# Tuning a helical minibinder against Chlamydia HPr

An arginine stands out at this site on the Chlamydia phosphocarrier protein HPr, a positive charge beside a patch of valine, methionine and leucine. An 85-residue minibinder was modelled against that surface. All structures and binding effects here are computed estimates, which only experiments could confirm.

Target sequence: MSGGNDSVLHRPVEAPLMEDGELSAVFTIRNSSGIHVRPAGTIVKLFEGEECEATLTYLGKTVNARSVMSILMLGASYNGEVAVHIKGPSASRVMQKLSEVFNSGFGEL

Starting binder: PPPDPEEEFLSLIAAVIIDAYAEFKNDKKELRLLVRRALKGVEDLEYFKELISDDEYIEKIAKKKGYSEELTKEVAKWLKEYLSE

Predicted complex (target, then binder):
């Protein structure tokens, strides 16, 4: 018996999301210089034009991910772990890009 | 010609210092800590110190960020005093 259920396999082109895209991940800092201004600028650029709220947390301190100064306030260093929390329609896309830049050590390996 | 990437990086650092001043001018320990962290990213520190001692350079960046002329003059003066220590 066929399942009687036909699934529509269309994917929304713009993935119209209800609210979701509330994601959290933890990344290890792989570059020896840590999160100085250049990596902080890279992080902020990933959020430019994106509709989302984003924070970074390091050693219990949480800051706005859209501000280079705020990211510097973390003092995040080599081998440290940074928790990222993103809420908004772009969360999945931005989190994937963040994973890539953290894993590459922000191009400083 | 496209902007020089190193000059863009230096202007980002200056912008961070101006933002830090605007938020933490009444918390001298935090302000000085943030400025020290921002300066650690600079390869040619002597050149950068000359840049941020130039009132016109600071005014250009602060104006783009929407800061008042009063705040702009305050941070420019503060920077000269900070760098002379």
């Amino acid at each position: 018996m066929s399942g009687g259920n036909d699934s529509v396999l269309h994917r929304p082109v713009e993935a119209p999301l209800m609210e979701d895209g509330e994601l959290s991940a933890v990344f290890t800092i792989r570059n020896s210089s840590g999160i100085h201004v250049r990596p902080a600028g890279t992080i902020v650029k990933l959020f430019e034009g994106e509709e989302c709220e984003a924070t970074l947390t390091y050693l219990g301190k949480t800051v706005n991910a859209r501000s280079v100064m705020s990211i510097l306030m973390l003092g995040a260093s080599y081998n440290g772990e940074v928790a990222v929390h993103i809420k908004g329609p772009s969360a999945s896309r931005v989190m994937q890009k963040l994973s890539e830049v953290f894993n590459s050590g922000f191009g400083e390996l | 010609p496209p902007p020089d990437p190193e000059e863009e990086f230096l202007s980002l650092i200056a912008a961070v210092i101006i933002d830090a001043y605007a938020e933490f001018k009444n918390d001298k320990k935090e302000l000085r800590l943030l400025v020290r962290r921002a300066l650690k990213g600079v390869e040619d520190l002597e050149y950068f110190k000359e840049l941020i001692s130039d009132d016109e350079y600071i005014e250009k960046i602060a104006k783009k960020k929407g800061y008042s002329e009063e705040l702009t003059k305050e941070v420019a003066k503060w920077l000269k005093e900070y760098l002379s220590e």

The binder's first helix laid Phe9, Leu12 and Ile13 on target Val37, while its Glu6 paired with that arginine, target Arg38. Further along, binder Val16, Ala20, Glu23 and Phe24 gathered around target Met69. From the second helix, Leu34 and Arg37 met target Leu72 and Met73. Each mutant was made from the best design so far, called the parent.

## Mutant 1: I13M+F24L

The binder was modified by I13M+F24L, and its predicted affinity fell sharply. Binder Ile13 had rested on target Val37, and binder Phe24 across target Met69 and Met73. The mutant could not be placed reliably. Methionines pack well against aromatic rings, so losing the ring may have hurt, but neither change was tested alone.

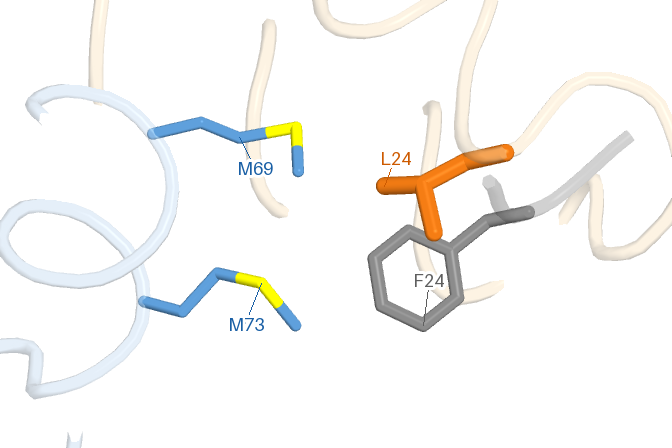
F24L beside target Met69 and Met73, with the old side chain gray, the new one orange and target residues blue. Throughout, dashed lines are the polar contacts of just the one model drawn; a bond that most other predictions lack is treated as absent in the text.

## Mutant 2: I13L+V16L

Next came I13L+V16L, and modelled binding dropped. Binder Leu13 still met target Val37, and binder Leu16 reached target Leu72 as well as Val68 and Met69. However, binder Leu12 lost its contact with target Val37, suggesting that the reshaped side chains disturbed the seating of the helix.

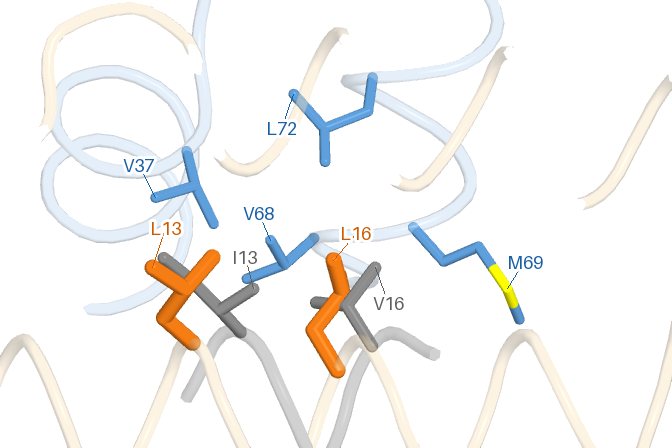
I13L+V16L with target Val37, Val68, Met69 and Leu72.

## Mutant 3: V16M+D19L

The binding prediction for V16M+D19L was a large loss. Binder Val16 had sat against target Val68 and Met69, while binder Asp19 only grazed that methionine. No dependable pose emerged. Position 16 may have little room for anything longer than valine, although both larger replacements came with a second change.

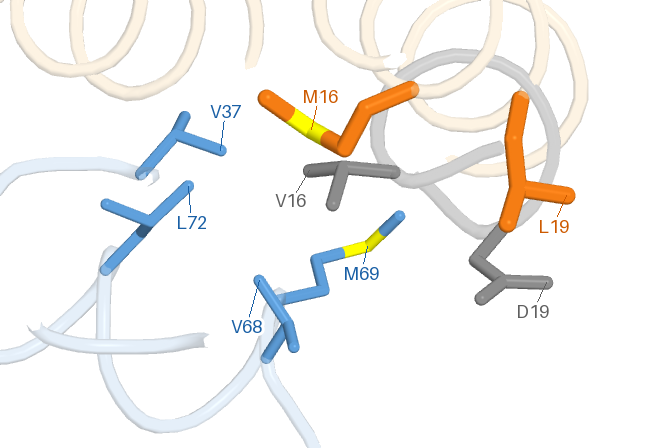
V16M+D19L with target Val37, Val68, Met69 and Leu72.

## Mutant 4: F9N+D19L

Relative to the parent, F9N+D19L lowered predicted affinity. Binder Phe9 had covered target Val37 and Arg38, whereas the small, polar asparagine only brushed the arginine. Binder Leu19 gained contact with target Met69, but binder Val16 slipped off it, and the salt bridge from binder Glu6 disappeared. These losses probably outweighed the new packing.

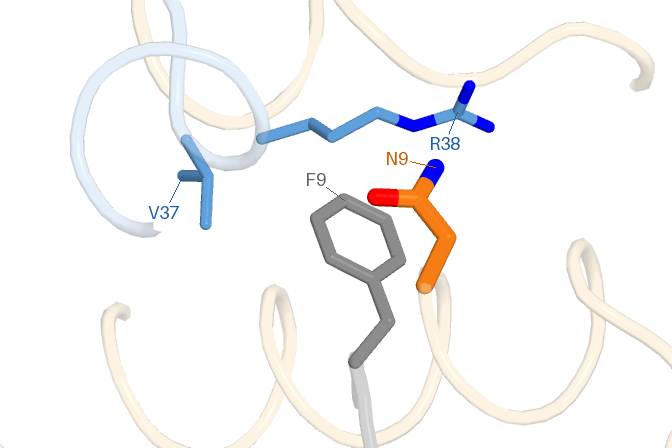
F9N beside target Val37 and Arg38.

## Mutant 5: E30Q

For E30Q, the computed binding outlook was positive. This position on the binder's second helix only skimmed target Met73, before and after, so the contacts do not explain the gain. Removing a charge near a hydrophobic patch may have helped. This mutant became the parent.

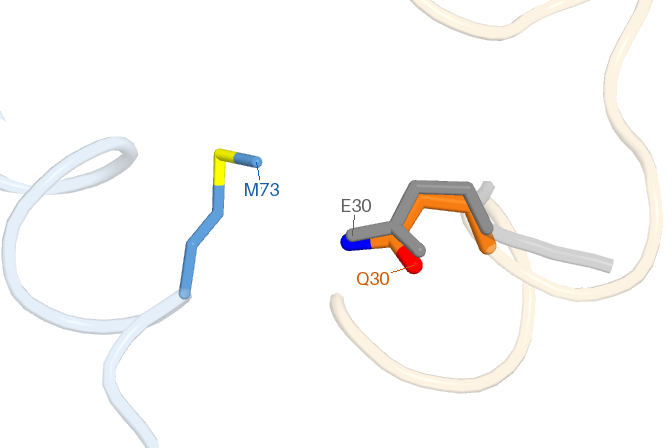
E30Q near target Met73.

## Mutant 6: S11E+I13T

With S11E+I13T, the binder's predicted affinity rose. Binder position 11 had no consistent target contact as either serine or glutamate, and Thr13 touched target Val37 more lightly than isoleucine had. Threonine keeps isoleucine's branching in a smaller side chain, but the contacts offer no clear reason for the improvement. Both changes were carried forward.

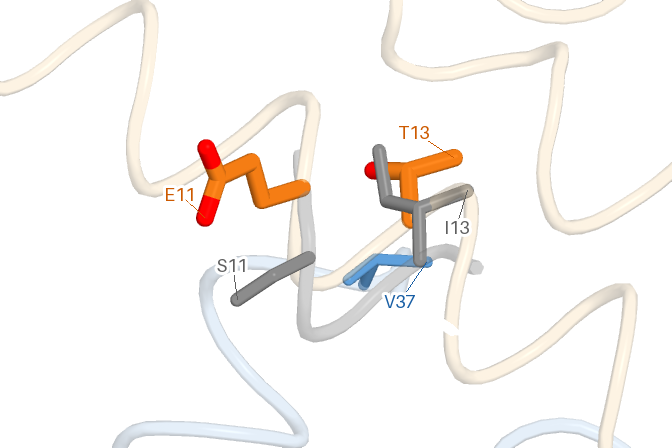
S11E+I13T with target Val37.

## Mutant 7: A20R+K40R

When A20R+K40R was tried, modelled binding dropped steeply. In this parent, binder Ala20 lightly touched target Met69, and Lys40, in a binder loop, had no stable partner. The mutant gave no trustworthy pose. A long, charged arginine at position 20 would plausibly fit poorly against this hydrophobic surface, though the loop change may have contributed.

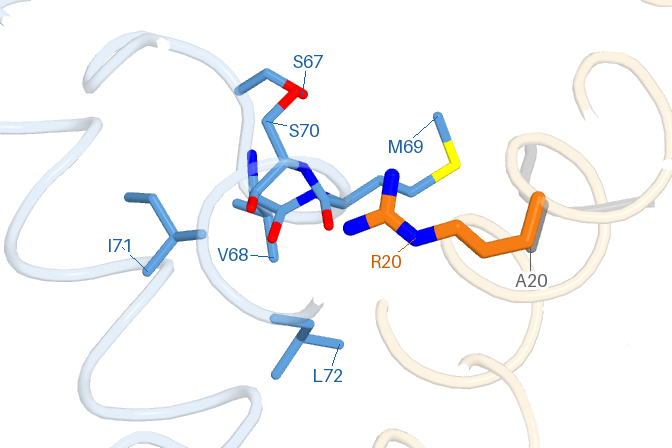
A20R laid onto the parent's pose, with target residues Ser67 through Leu72.

## Mutant 8: E6Y+R37E

The prediction for E6Y+R37E was a heavy loss of binding. Binder Glu6 had formed the salt bridge to target Arg38, and binder Arg37 had hydrogen-bonded to the backbone of target Leu72 and Met73. The mutant's placement was uncertain, but both interactions were presumably lost: tyrosine lacks the charge, and glutamate cannot donate hydrogen bonds to backbone carbonyls.

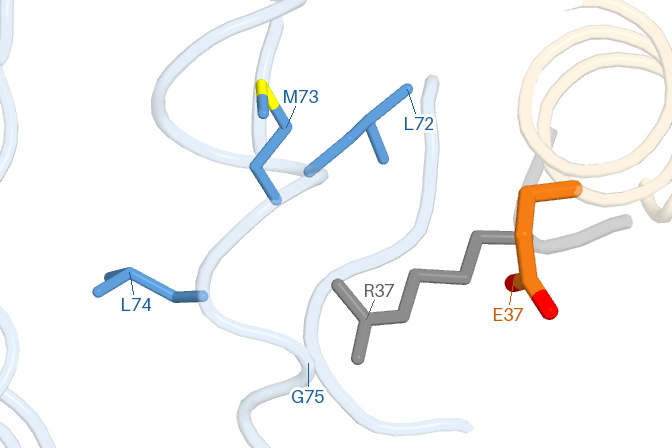
R37E with target Leu72, Met73, Leu74 and Gly75.

## Mutant 9: A20V+V42I

Compared with the parent, A20V+V42I raised predicted affinity. Binder Val20 settled against target Met69, which alanine had hardly reached, while binder loop position 42 made no lasting contact either way. Binder Arg37 gained packing against target Leu72, and binder Leu34 left target Met69 and Leu72. Better filling at position 20 seems the likelier cause, though it was not isolated. Both changes were kept.

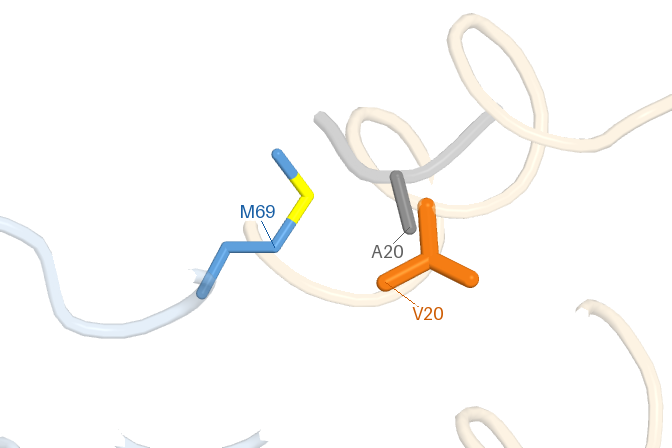
A20V beside target Met69.

## Mutant 10: E6D

The computed binding outlook for E6D was roughly neutral. Aspartate on the binder kept the salt bridge to target Arg38 despite being a carbon shorter, suggesting that charge mattered more than reach. The parent retained Glu6.

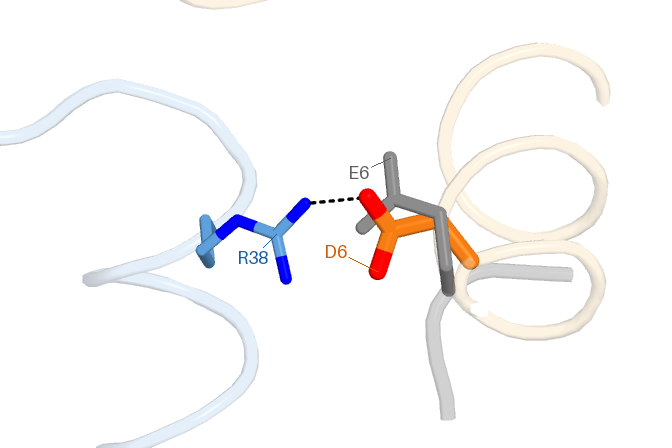
E6D beside target Arg38.

## Mutant 11: L34R+R37A

The binder was altered by L34R+R37A, and its expected affinity fell a long way. Binder Leu34 had leaned on target Met73, while binder Arg37 held the backbone of target Leu72 and Met73. No convincing pose remained. Alanine cannot make those side-chain hydrogen bonds, and an arginine one turn earlier apparently did not stand in.

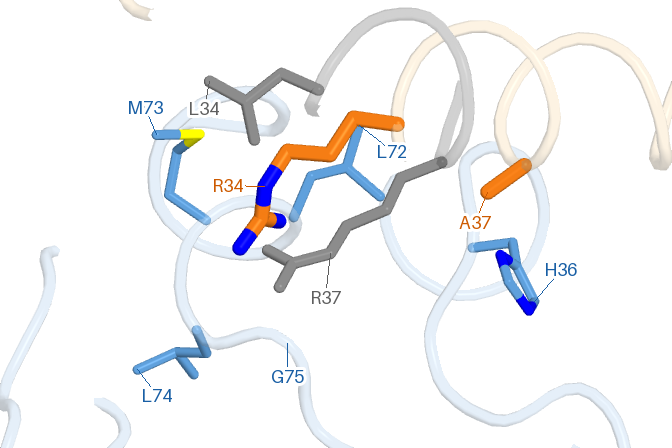
L34R+R37A with target His36 and Leu72 through Gly75.

## Mutant 12: L34Q

L34Q was tried alone, and modelled binding dropped. Glutamine still lay against target Met73, as leucine had, but binder Arg37 lost its hydrogen bond to the backbone of target Leu72. Leucine probably suits the methionine better and may help position the neighbouring arginine.

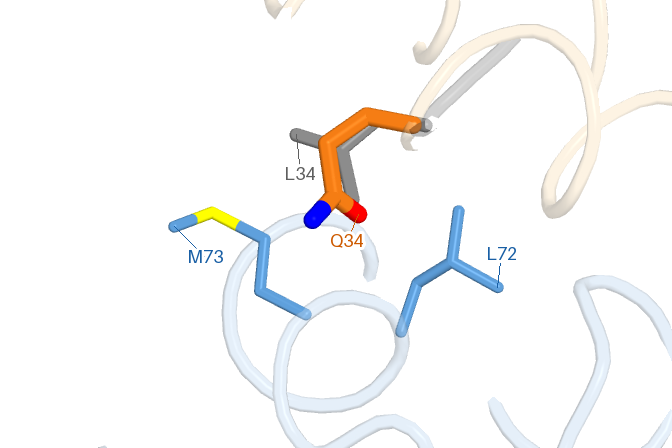
L34Q with target Leu72 and Met73.

## Mutant 13: F9L+K40I

The binding prediction for F9L+K40I was a gain. Binder Phe9 had by now been resting on target Arg38 alone, and leucine engaged target Val37 too. In the binder loop, Ile40 gave up lysine's packing and hydrogen bond with target Ser33, kept a backbone hydrogen bond to target His36, and added packing against that histidine. Either aliphatic side chain could have improved the fit, and both entered the parent.

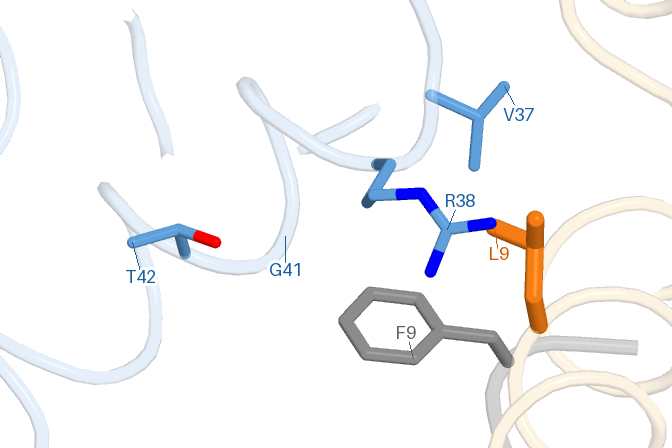
F9L with target Val37, Arg38, Gly41 and Thr42.

## Mutant 14: L9F+E23D

Against the new parent, L9F+E23D lowered predicted affinity. Binder position 9 still contacted target Val37 and Arg38, and binder position 23 still met target Met69, so the contacts leave the loss unexplained. It would fit a preference for leucine at 9, but aspartate also offers the methionine less nonpolar surface than glutamate does.

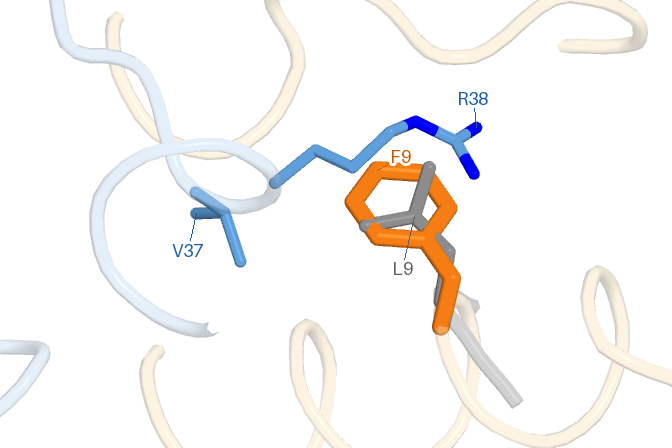
L9F beside target Val37 and Arg38.

## Mutant 15: L12A+D19N

For L12A+D19N, the computed binding outlook was strongly negative. Trimming binder Leu12 to alanine removed its contact with target Val37, and binder Thr13, which sat against that valine in this parent, lost its packing too. Binder position 19 remained at the fringe of target Met69. Uncovering the valine is the more plausible cause.

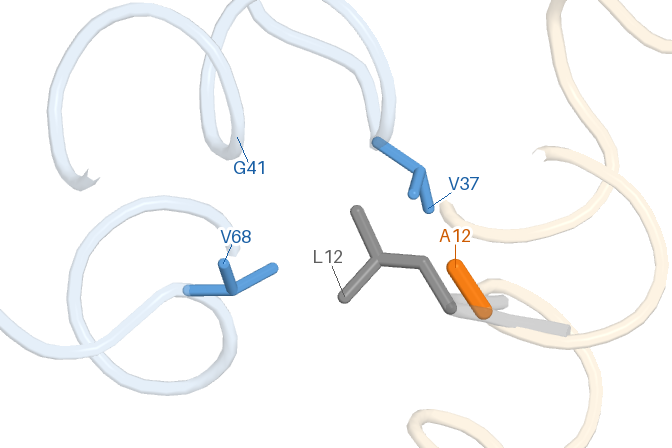
L12A with target Val37, Gly41 and Val68.

## Mutant 16: L9D+R37L

With L9D+R37L, predicted affinity fell sharply. Binder Asp9 gained a salt bridge to target Arg38 but let go of target Val37. Binder Leu37 still touched target Leu72, yet lost arginine's hydrogen bonds to the backbone and its contact with target Gly75. The new charge pair apparently could not make up for these losses.

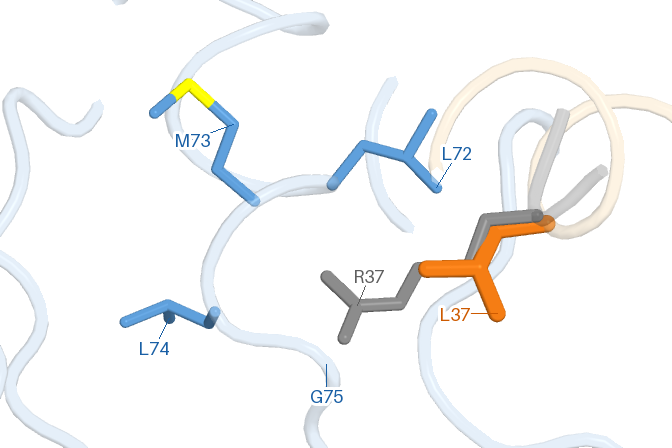
R37L with target Leu72, Met73, Leu74 and Gly75.

## The final design and what HPr wants

The best design was mutant 13, carrying F9L+S11E+I13T+A20V+E30Q+K40I+V42I. It was predicted to bind far better than the starting binder, with a confidently modelled interface.

Final binder: PPPDPEEELLELTAAVIIDVYAEFKNDKKQLRLLVRRALIGIEDLEYFKELISDDEYIEKIAKKKGYSEELTKEVAKWLKEYLSE

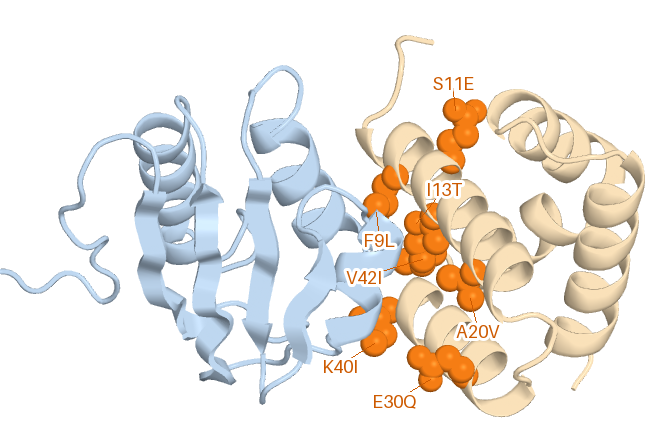
The final complex, with the target pale blue, the binder pale orange and side chains that differ from the start as orange spheres.

The predictions favor a first helix with a closely fitted, mostly hydrophobic face. Binder Leu9 and Leu12, helped by the smaller Thr13, cover target Val37. Binder Val16 meets target Val68, binder Val20 and Glu23 meet target Met69, and binder Phe24 joins Leu34 of the second helix on target Met73. At the edges, the favored binder has a neutral Gln30 and sets Ile40 against target His36.

The predictions also favor two polar anchors: an acid of either length at binder position 6 for target Arg38, and an arginine at binder position 37 for the backbone of target Leu72 and Met73. Every mutant lacking binder Arg37 fared far worse, although each carried a second change.

On the binder, the modelling argues against polar residues at 9 or 34, a truncated side chain at 12, longer ones at 16, a bulky charge at 20 and loss of the ring at 24. Of these warnings, only the one for position 34 is backed by a change made alone, and the rest are inferences from pairs.